User: The target is the hydrogenase maturation factor HypA from a Dehalococcoidales bacterium: MHELEITRSLVKLALDEAEKANAKKLTSVNVVLGEMSGAVDDSVAFYFELMTKDTIGEGATINFRKVPMQAKCCNCGSIVNPKDVFWECEKCHSMDIEMISGKELYIESIEVD

The starting design is a 63-residue minibinder: RKIHFLPPFERNGVNYMLSVIVDENGEAWLFQSVDDDGEPEPVVPEKLTEEEALKKMREIANQ

Predicted structure:
């Protein structure tokens, strides 16, 4: 599953960074998760718990900050709220619309002992 | 301790990673590393507040 591979990468990064900081324990991981990232927070949390057993991250809390999809008009720079229908800038009526947020998937911070 | 990150970014063909380490007293340092295996180095020599360090980290990434 995509969540399995995603979670494996997050766990590796969190543990590597905790070790670089000479931490004895990883206690929390804070993840930014865009709604268009392709990952479900509950699935990531499930795999995170399994993958951190017998590591310095066992028992660590994983937290998610969810980011909605946003887009902008490339013609005028106005923020466009996506809808079920054809995307068009309400200000200048351009159809040149670019997604600017919602694909995030990264560790924002960790807490260590 | 808390460690803040931004996603690595490329500038002029060089990969940067920025991090802010905040100690138990709320004092913070802003570090950068170049390419994946470079040693982290302080961006500025002085201690900062957590808020100042995070602001500077974001300013550098947005340059």
């Amino acid at each position: 599953m995509h969540e399995l591979e995603i979670t494996r990468s997050l766990v590796k990064l969190a543990l590597d960074e905790a070790e670089k900081a000479n931490a004895k324990k990883l206690t929390s991981v804070n993840v930014v998760l865009g709604e268009m990232s392709g990952a479900v927070d509950d699935s990531v949390a499930f795999y995170f718990e399994l993958m951190t057993k017998d590591t310095i991250g066992e028992g660590a809390t994983i937290n998610f900050r969810k980011v909605p999809m946003q887009a902008k008009c490339c013609n005028c720079g106005s923020i466009v709220n996506p809808k079920d229908v054809f995307w068009e800038c309400e200000k200048c009526h351009s159809m040149d619309i670019e997604m600017i947020s919602g694909k995030e998937l990264y560790i924002e911070s960790i807490e260590v002992d | 301790r808390k460690i803040h990150f931004l996603p690595p970014f490329e500038r002029n063909g060089v990969n940067y990673m920025l991090s802010v380490i905040v100690d138990e007293n709320g004092e913070a340092w802003l570090f950068q590393s170049v390419d994946d295996d470079g040693e982290p180095e302080p961006v500025v020599p002085e201690k900062l507040t957590e808020e100042e360090a995070l602001k500077k980290m974001r300013e550098i990434a947005n340059q």

How does it sit?

Model: All structures and outcomes here come from a prediction model, so real binding may differ. The binder's first strand pairs with a target strand: binder Arg1, Ile3 and Phe5 make backbone hydrogen bonds with target Val112, Ile110 and Glu108. Arg1 and Phe5 also reach a target helix, at Ala21 and Glu17.

User: The first trial edits binder Pro7 to Leu and Met17 to Leu. Loop residue Pro7 rests on target Tyr106; Met17, in strand three, grazes target Glu17. Should I expect binding to stay intact or change?

Model: Expect it to stay about intact. Leu7 leaves Tyr106, and Leu17 brushes target Leu13 and Glu17. The pose shifts, with binder Lys2 replacing Arg1 as Val112's backbone partner, so gains may offset losses. The starting design remains the current lead.

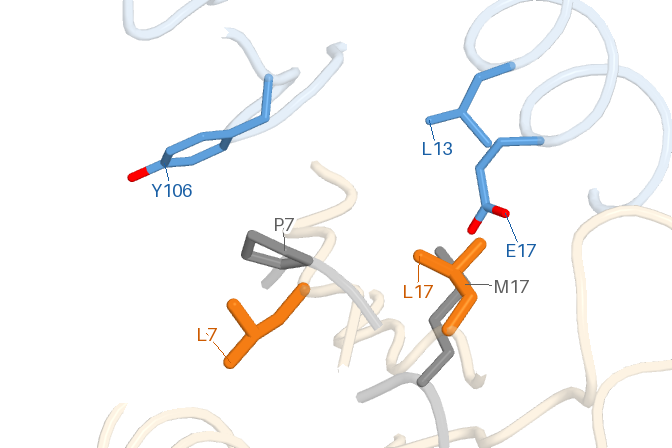
Met17 to Leu and Pro7 to Leu by target Leu13, Glu17 and Tyr106, with old side chains gray, new ones orange and target residues blue. These views use one predicted model apiece and draw its polar contacts as dashes; a bond that most other predictions lack is treated as absent in the text.

User: Binder Lys2 lies against target Ser109 and Glu111. Can Lys2 to Arg out-bind the current lead in the predictions?

Model: No, it ties and is dropped. Arginine keeps both contacts and adds a salt bridge to Glu111, perhaps too exposed to water to count.

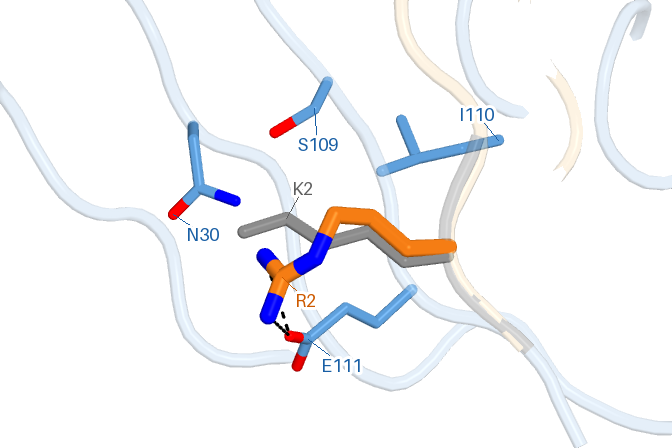
Lys2 to Arg near target Ser109 and Glu111.

User: Next are binder Phe5 to Met and Ser33 to Tyr. Phe5 touches target Glu17, Ile107, Ser109 and Ile110; Ser33, in strand four, has no lasting contact. Would predicted binding be poorer?

Model: No, better, and both edits carry forward. Met5 trades Ser109 for target Leu13, which binder Met17 now also meets. Tyr33 hydrogen-bonds to Glu17 and lies against it and target Lys20. Either edit could help by engaging more of the helix.

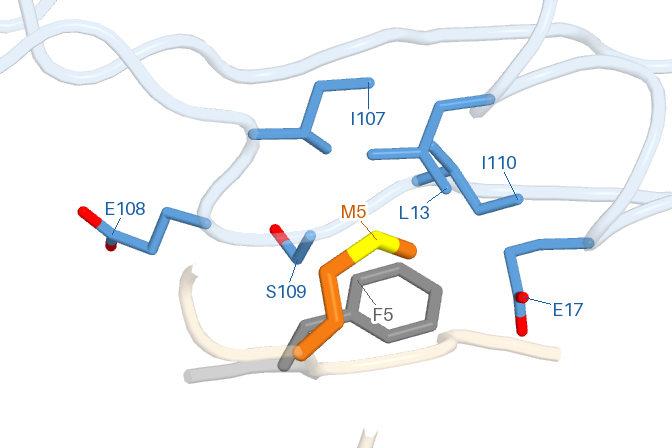
Phe5 to Met among target Leu13, Glu17, Ile107 and Ile110.

User: Binder Met17 touches target Leu13, and its strand neighbour Ser19 skims target Glu17. Categorise the predicted effect of Met17 to Phe with Ser19 to Phe.

Model: Affinity-reducing, so neither stays. Neither ring settles against the target, and binder Met5 loses Leu13 too. The bulk may disturb the fit along the helix.

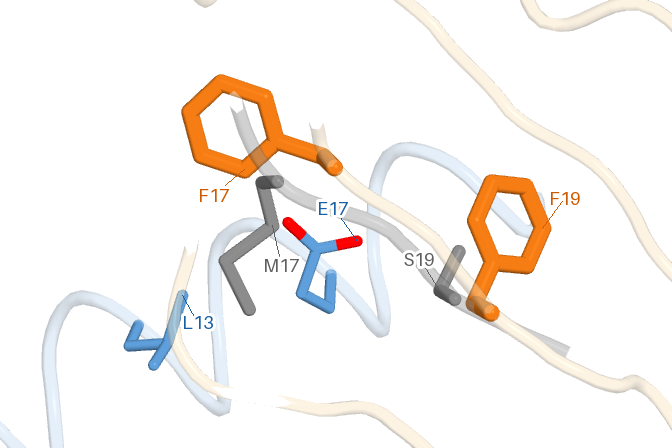
Met17 to Phe and Ser19 to Phe near target Leu13 and Glu17.

User: Binder Arg1 touches target Ala21 and Val112, hydrogen-bonding to both backbones, while Met17 meets Leu13. Does Arg1 to Lys with Met17 to Thr strengthen the modelled hold?

Model: No, it weakens, and the current lead stands. Lys1 keeps the hydrogen bonds but not the packing against Ala21. Thr17 misses Leu13, and binder Tyr33 loses its bond to Glu17. Either edit could be responsible.

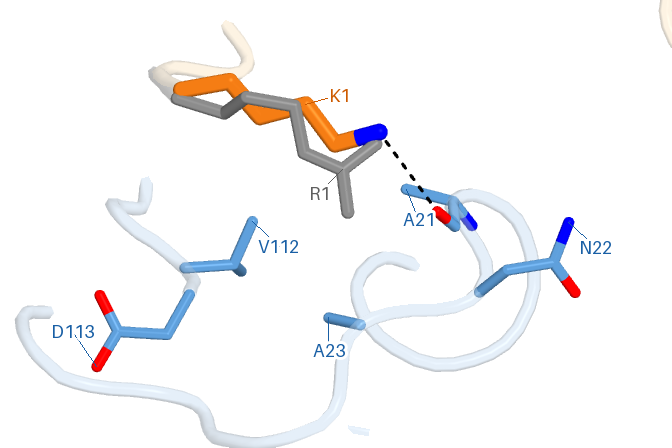
Arg1 to Lys near target Ala21 and Val112.

User: Binder Tyr33 lies against target Glu17 and Lys20, hydrogen-bonding to the former. Should I expect Tyr33 to Glu to change binding?

Model: Yes, for the better in the prediction, making this the current lead. Glu33 forms a salt bridge with Lys20, which apparently outweighs sitting near the like-charged Glu17.

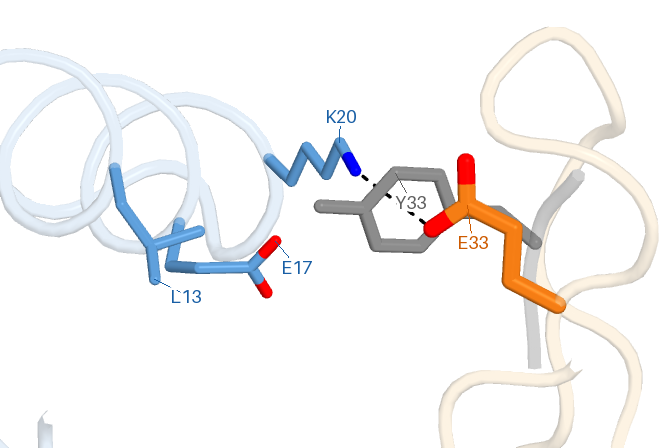
Tyr33 to Glu beside target Glu17 and Lys20.

User: Binder Arg1 holds target Ala21 and Val112, and Pro7 meets Tyr106. Can Arg1 to Lys with Pro7 to Met out-bind the current lead, as modelled?

Model: No, it falls far short and is discarded. The prediction finds no reliable placement, so contacts cannot explain it. Altering both ends of the paired strand may loosen it.

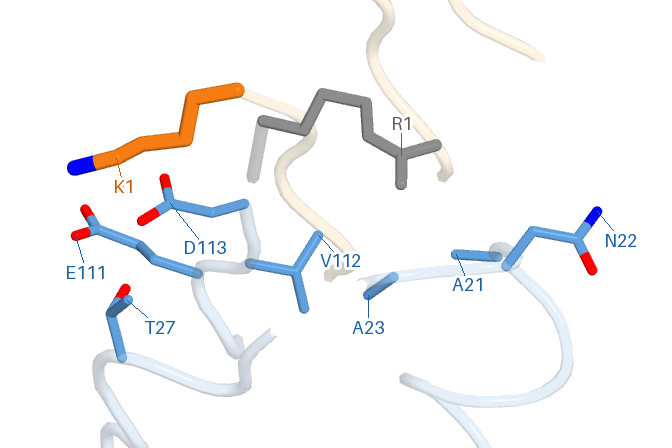
Arg1 to Lys by target Ala21, Val112 and Asp113.

User: Would binder Arg1 to Met alone, at that Ala21 and Val112 contact, be predicted to bind less well?

Model: Yes, less well, so Arg1 stays. Met1 keeps Val112 but loses Ala21. Its side chain cannot donate a hydrogen bond, which probably costs the link to the helix backbone.

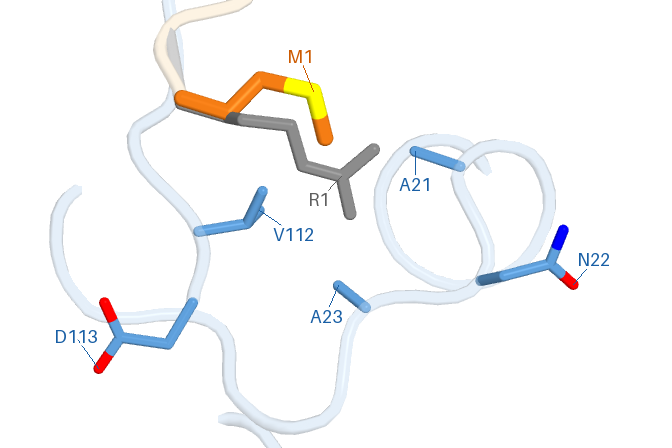
Arg1 to Met near target Ala21 and Val112.

User: Binder His4, in the paired strand, lightly touches target Glu108 and Ser109. Categorise the predicted effect of His4 to Ile.

Model: Affinity-reducing, and not kept. Ile4 settles against Ser109, but binder Lys2 loses that contact. A hydrophobic side chain may suit these polar neighbours poorly.

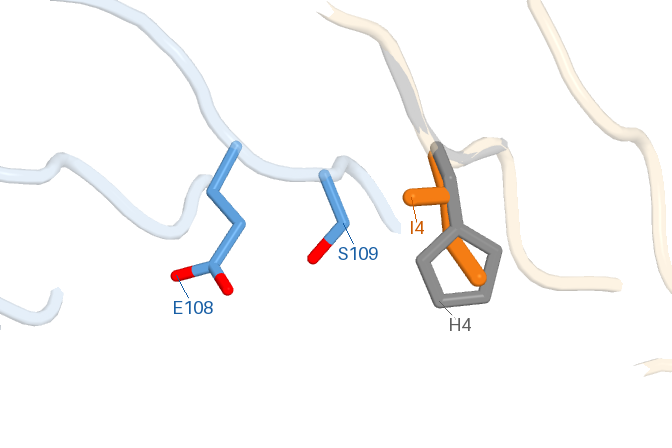
His4 to Ile beside target Glu108 and Ser109.

User: Does binder Arg1 to Trp with Pro7 to Ser, at the target's Ala21, Val112 and Tyr106 contacts, strengthen predicted binding?

Model: No, it becomes far weaker, and both are dropped. The binder's position is too uncertain to read contacts or apportion blame.

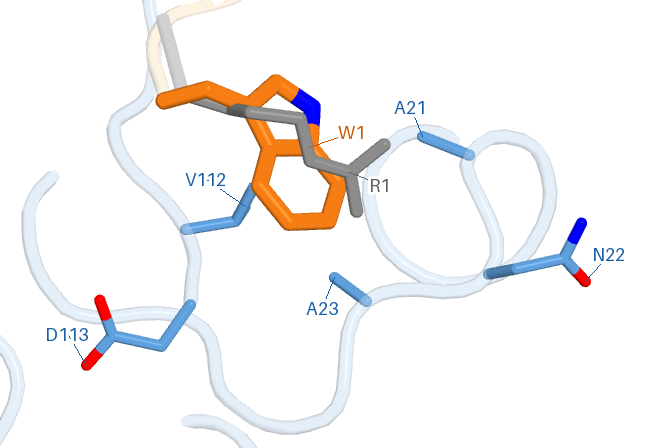
Arg1 to Trp near target Ala21 and Val112.

User: Now come binder Met5 to Arg, Pro7 to Asn and Glu33 to Lys. Met5 sits among target Leu13, Glu17, Ile107 and Ile110, Pro7 meets Tyr106, and Glu33 pairs with Lys20. Should I expect a change in binding?

Model: Expect a large change for the worse, so none stays. No dependable pose emerges. Plausibly, Arg5 puts charge into a largely hydrophobic patch and Lys33 repels Lys20, but neither is tested alone.

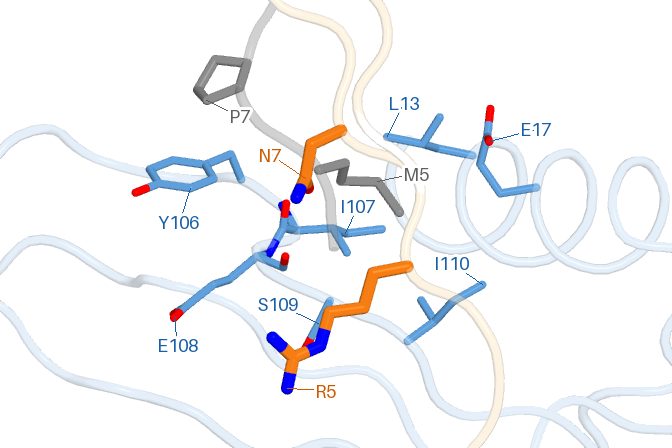
Met5 to Arg and Pro7 to Asn, laid onto the earlier design's pose, near target Leu13, Tyr106 and Ile110.

User: Binder Arg1 holds target Ala21 and Val112, His4 skims Glu108 and Ser109, and Pro7 meets Tyr106. Can Arg1 to Leu, His4 to Leu and Pro7 to Phe together beat the current lead's predicted binding?

Model: No, they fall far short and are discarded. The model cannot place this variant with confidence. Leucine cannot supply arginine's side-chain hydrogen bond, though all three edits may contribute.

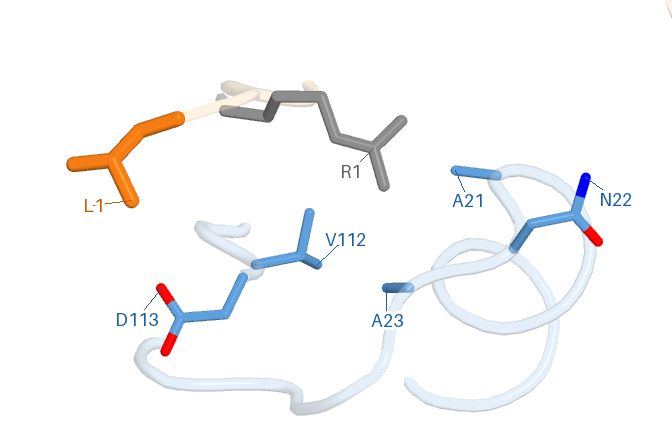
Arg1 to Leu near target Ala21 and Val112.

User: Binder Val14 and Ser19, in strand three, have no lasting target contact. Would Val14 to Leu with Ser19 to Thr be predicted to bind less well?

Model: No, better, and both join the current lead. Leu14 stays off the target and Thr19 only grazes target Glu17, so contacts do not explain the gain. Threonine's preference for strands might steady the binder.

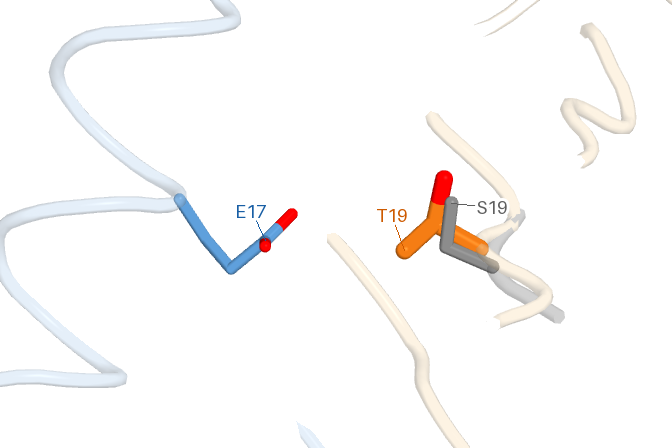
Ser19 to Thr near target Glu17.

User: Binder Met5 touches target Leu13, Glu17, Ile107 and Ile110. Categorise the predicted effect of Met5 to Phe.

Model: Strongly affinity-reducing, so Met5 stays. Phe5 keeps the backbone bond to Glu108 but swaps Leu13 for Ser109, and binder Ile3 loses Val112. Flexible methionine probably fits between helix and strand better than a rigid ring.

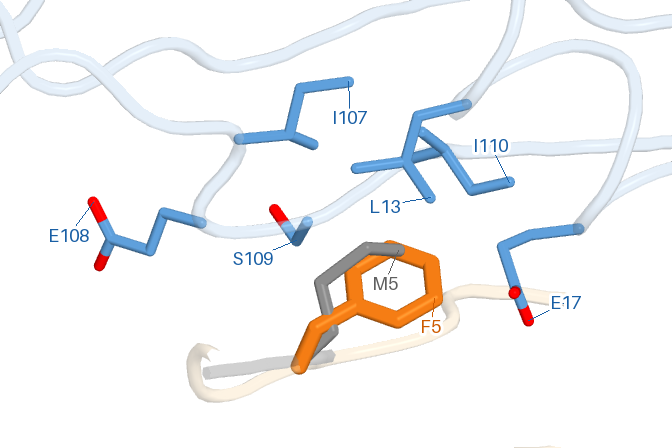
Met5 to Phe among target Leu13, Glu17, Ile107 and Ile110.

User: Binder His4 now rests on target Ser109, and Met5 occupies the same patch. Does His4 to Leu with Met5 to Phe strengthen the modelled hold?

Model: No, it is far weaker, and neither stays. Leu4 only brushes Glu108 and Ser109, Phe5 again misses Leu13, and binder Lys2 and Ile3 lose Ser109 and Val112 respectively. Phe5 alone could account for a large drop.

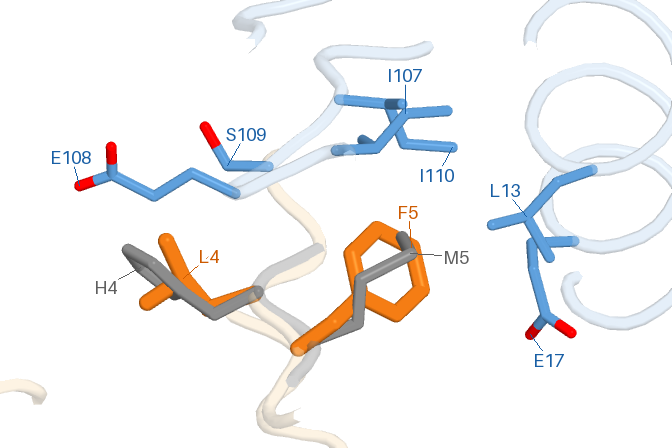
Met5 to Phe and His4 to Leu near target Leu13, Glu108 and Ser109.

User: Take binder Lys2 to Arg, Glu33 to Tyr and Asp35 to Phe. Lys2 touches target Ser109 and Glu111, Glu33 pairs with Lys20 near Glu17, and loop residue Asp35 has no regular partner. Should I expect binding to change?

Model: Yes, for the better in the prediction, and all three carry forward. Arg2 skims Ser109, Ile110 and Glu111, Tyr33 regains its Glu17 and Lys20 contacts, and Phe35 grazes Leu13. Binder Met17 meets Leu13, while binder Asp36 gains a salt bridge to target Lys12 and a backbone hydrogen bond to Lys20. Since Arg2 alone ties and Tyr33 earlier trails glutamate, the gain may come from the altered loop or the combination.

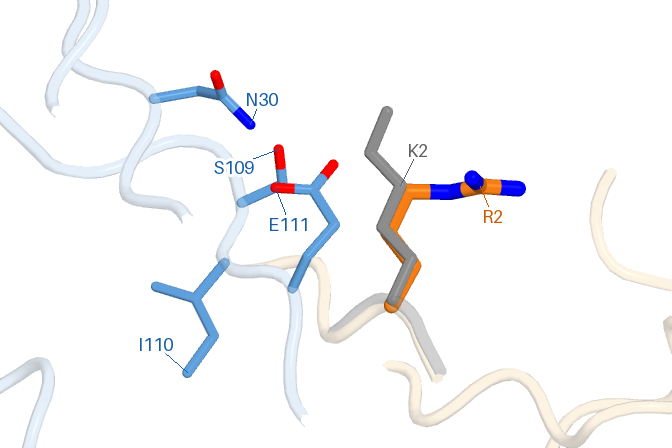
Lys2 to Arg near target Ser109, Ile110 and Glu111.

User: Binder Arg1 holds target Ala21 and Val112, and Phe35 grazes Leu13. Can Arg1 to Ala with Phe35 to Leu out-bind the current lead in the predictions?

Model: No, it falls far short. Ala1 keeps only the backbone bond to Val112, and Leu35 leaves the target. Binder Met17 loses Leu13, and Asp36 its bond to Lys20. Both edits may loosen the grip on the helix.

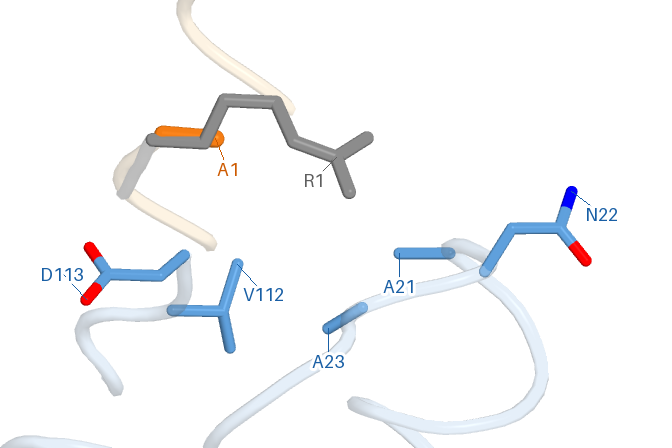
Arg1 to Ala near target Ala21 and Val112.

User: Which design comes out best?

Model: The one carrying Arg2, Met5, Leu14, Thr19, Tyr33 and Phe35. Its modelled interface is confident, and it is predicted to bind far better than the start: RRIHMLPPFERNGLNYMLTVIVDENGEAWLFQYVFDDGEPEPVVPEKLTEEEALKKMREIANQ

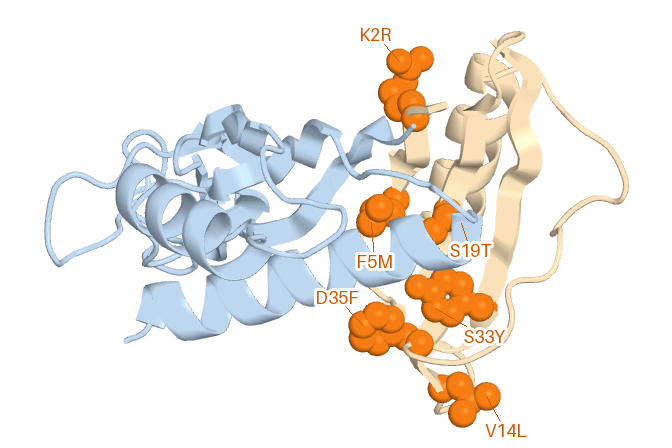
The final complex, with the target pale blue, the binder pale orange and side chains differing from the start as orange spheres.

User: What does this target want from a binder?

Model: The predictions favor a strand paired with target Glu108, Ile110 and Val112, plus side chains gripping the adjacent helix. On the binder, they favor arginine at position 1 to reach Ala21, hydrophobic Ile3 against Ile110 and Val112, and flexible Met5 reaching Leu13. Met17 adds to the Leu13 contact, and Pro7 covers Tyr106, though neither is tested alone. Position 33 can engage Lys20 with glutamate or tyrosine, depending on context, and Asp36 can pair with Lys12.

They disfavor phenylalanine at position 5, isoleucine in place of His4, and replacing Arg1, especially together with Pro7. An extra salt bridge from position 2 brings no predicted gain by itself.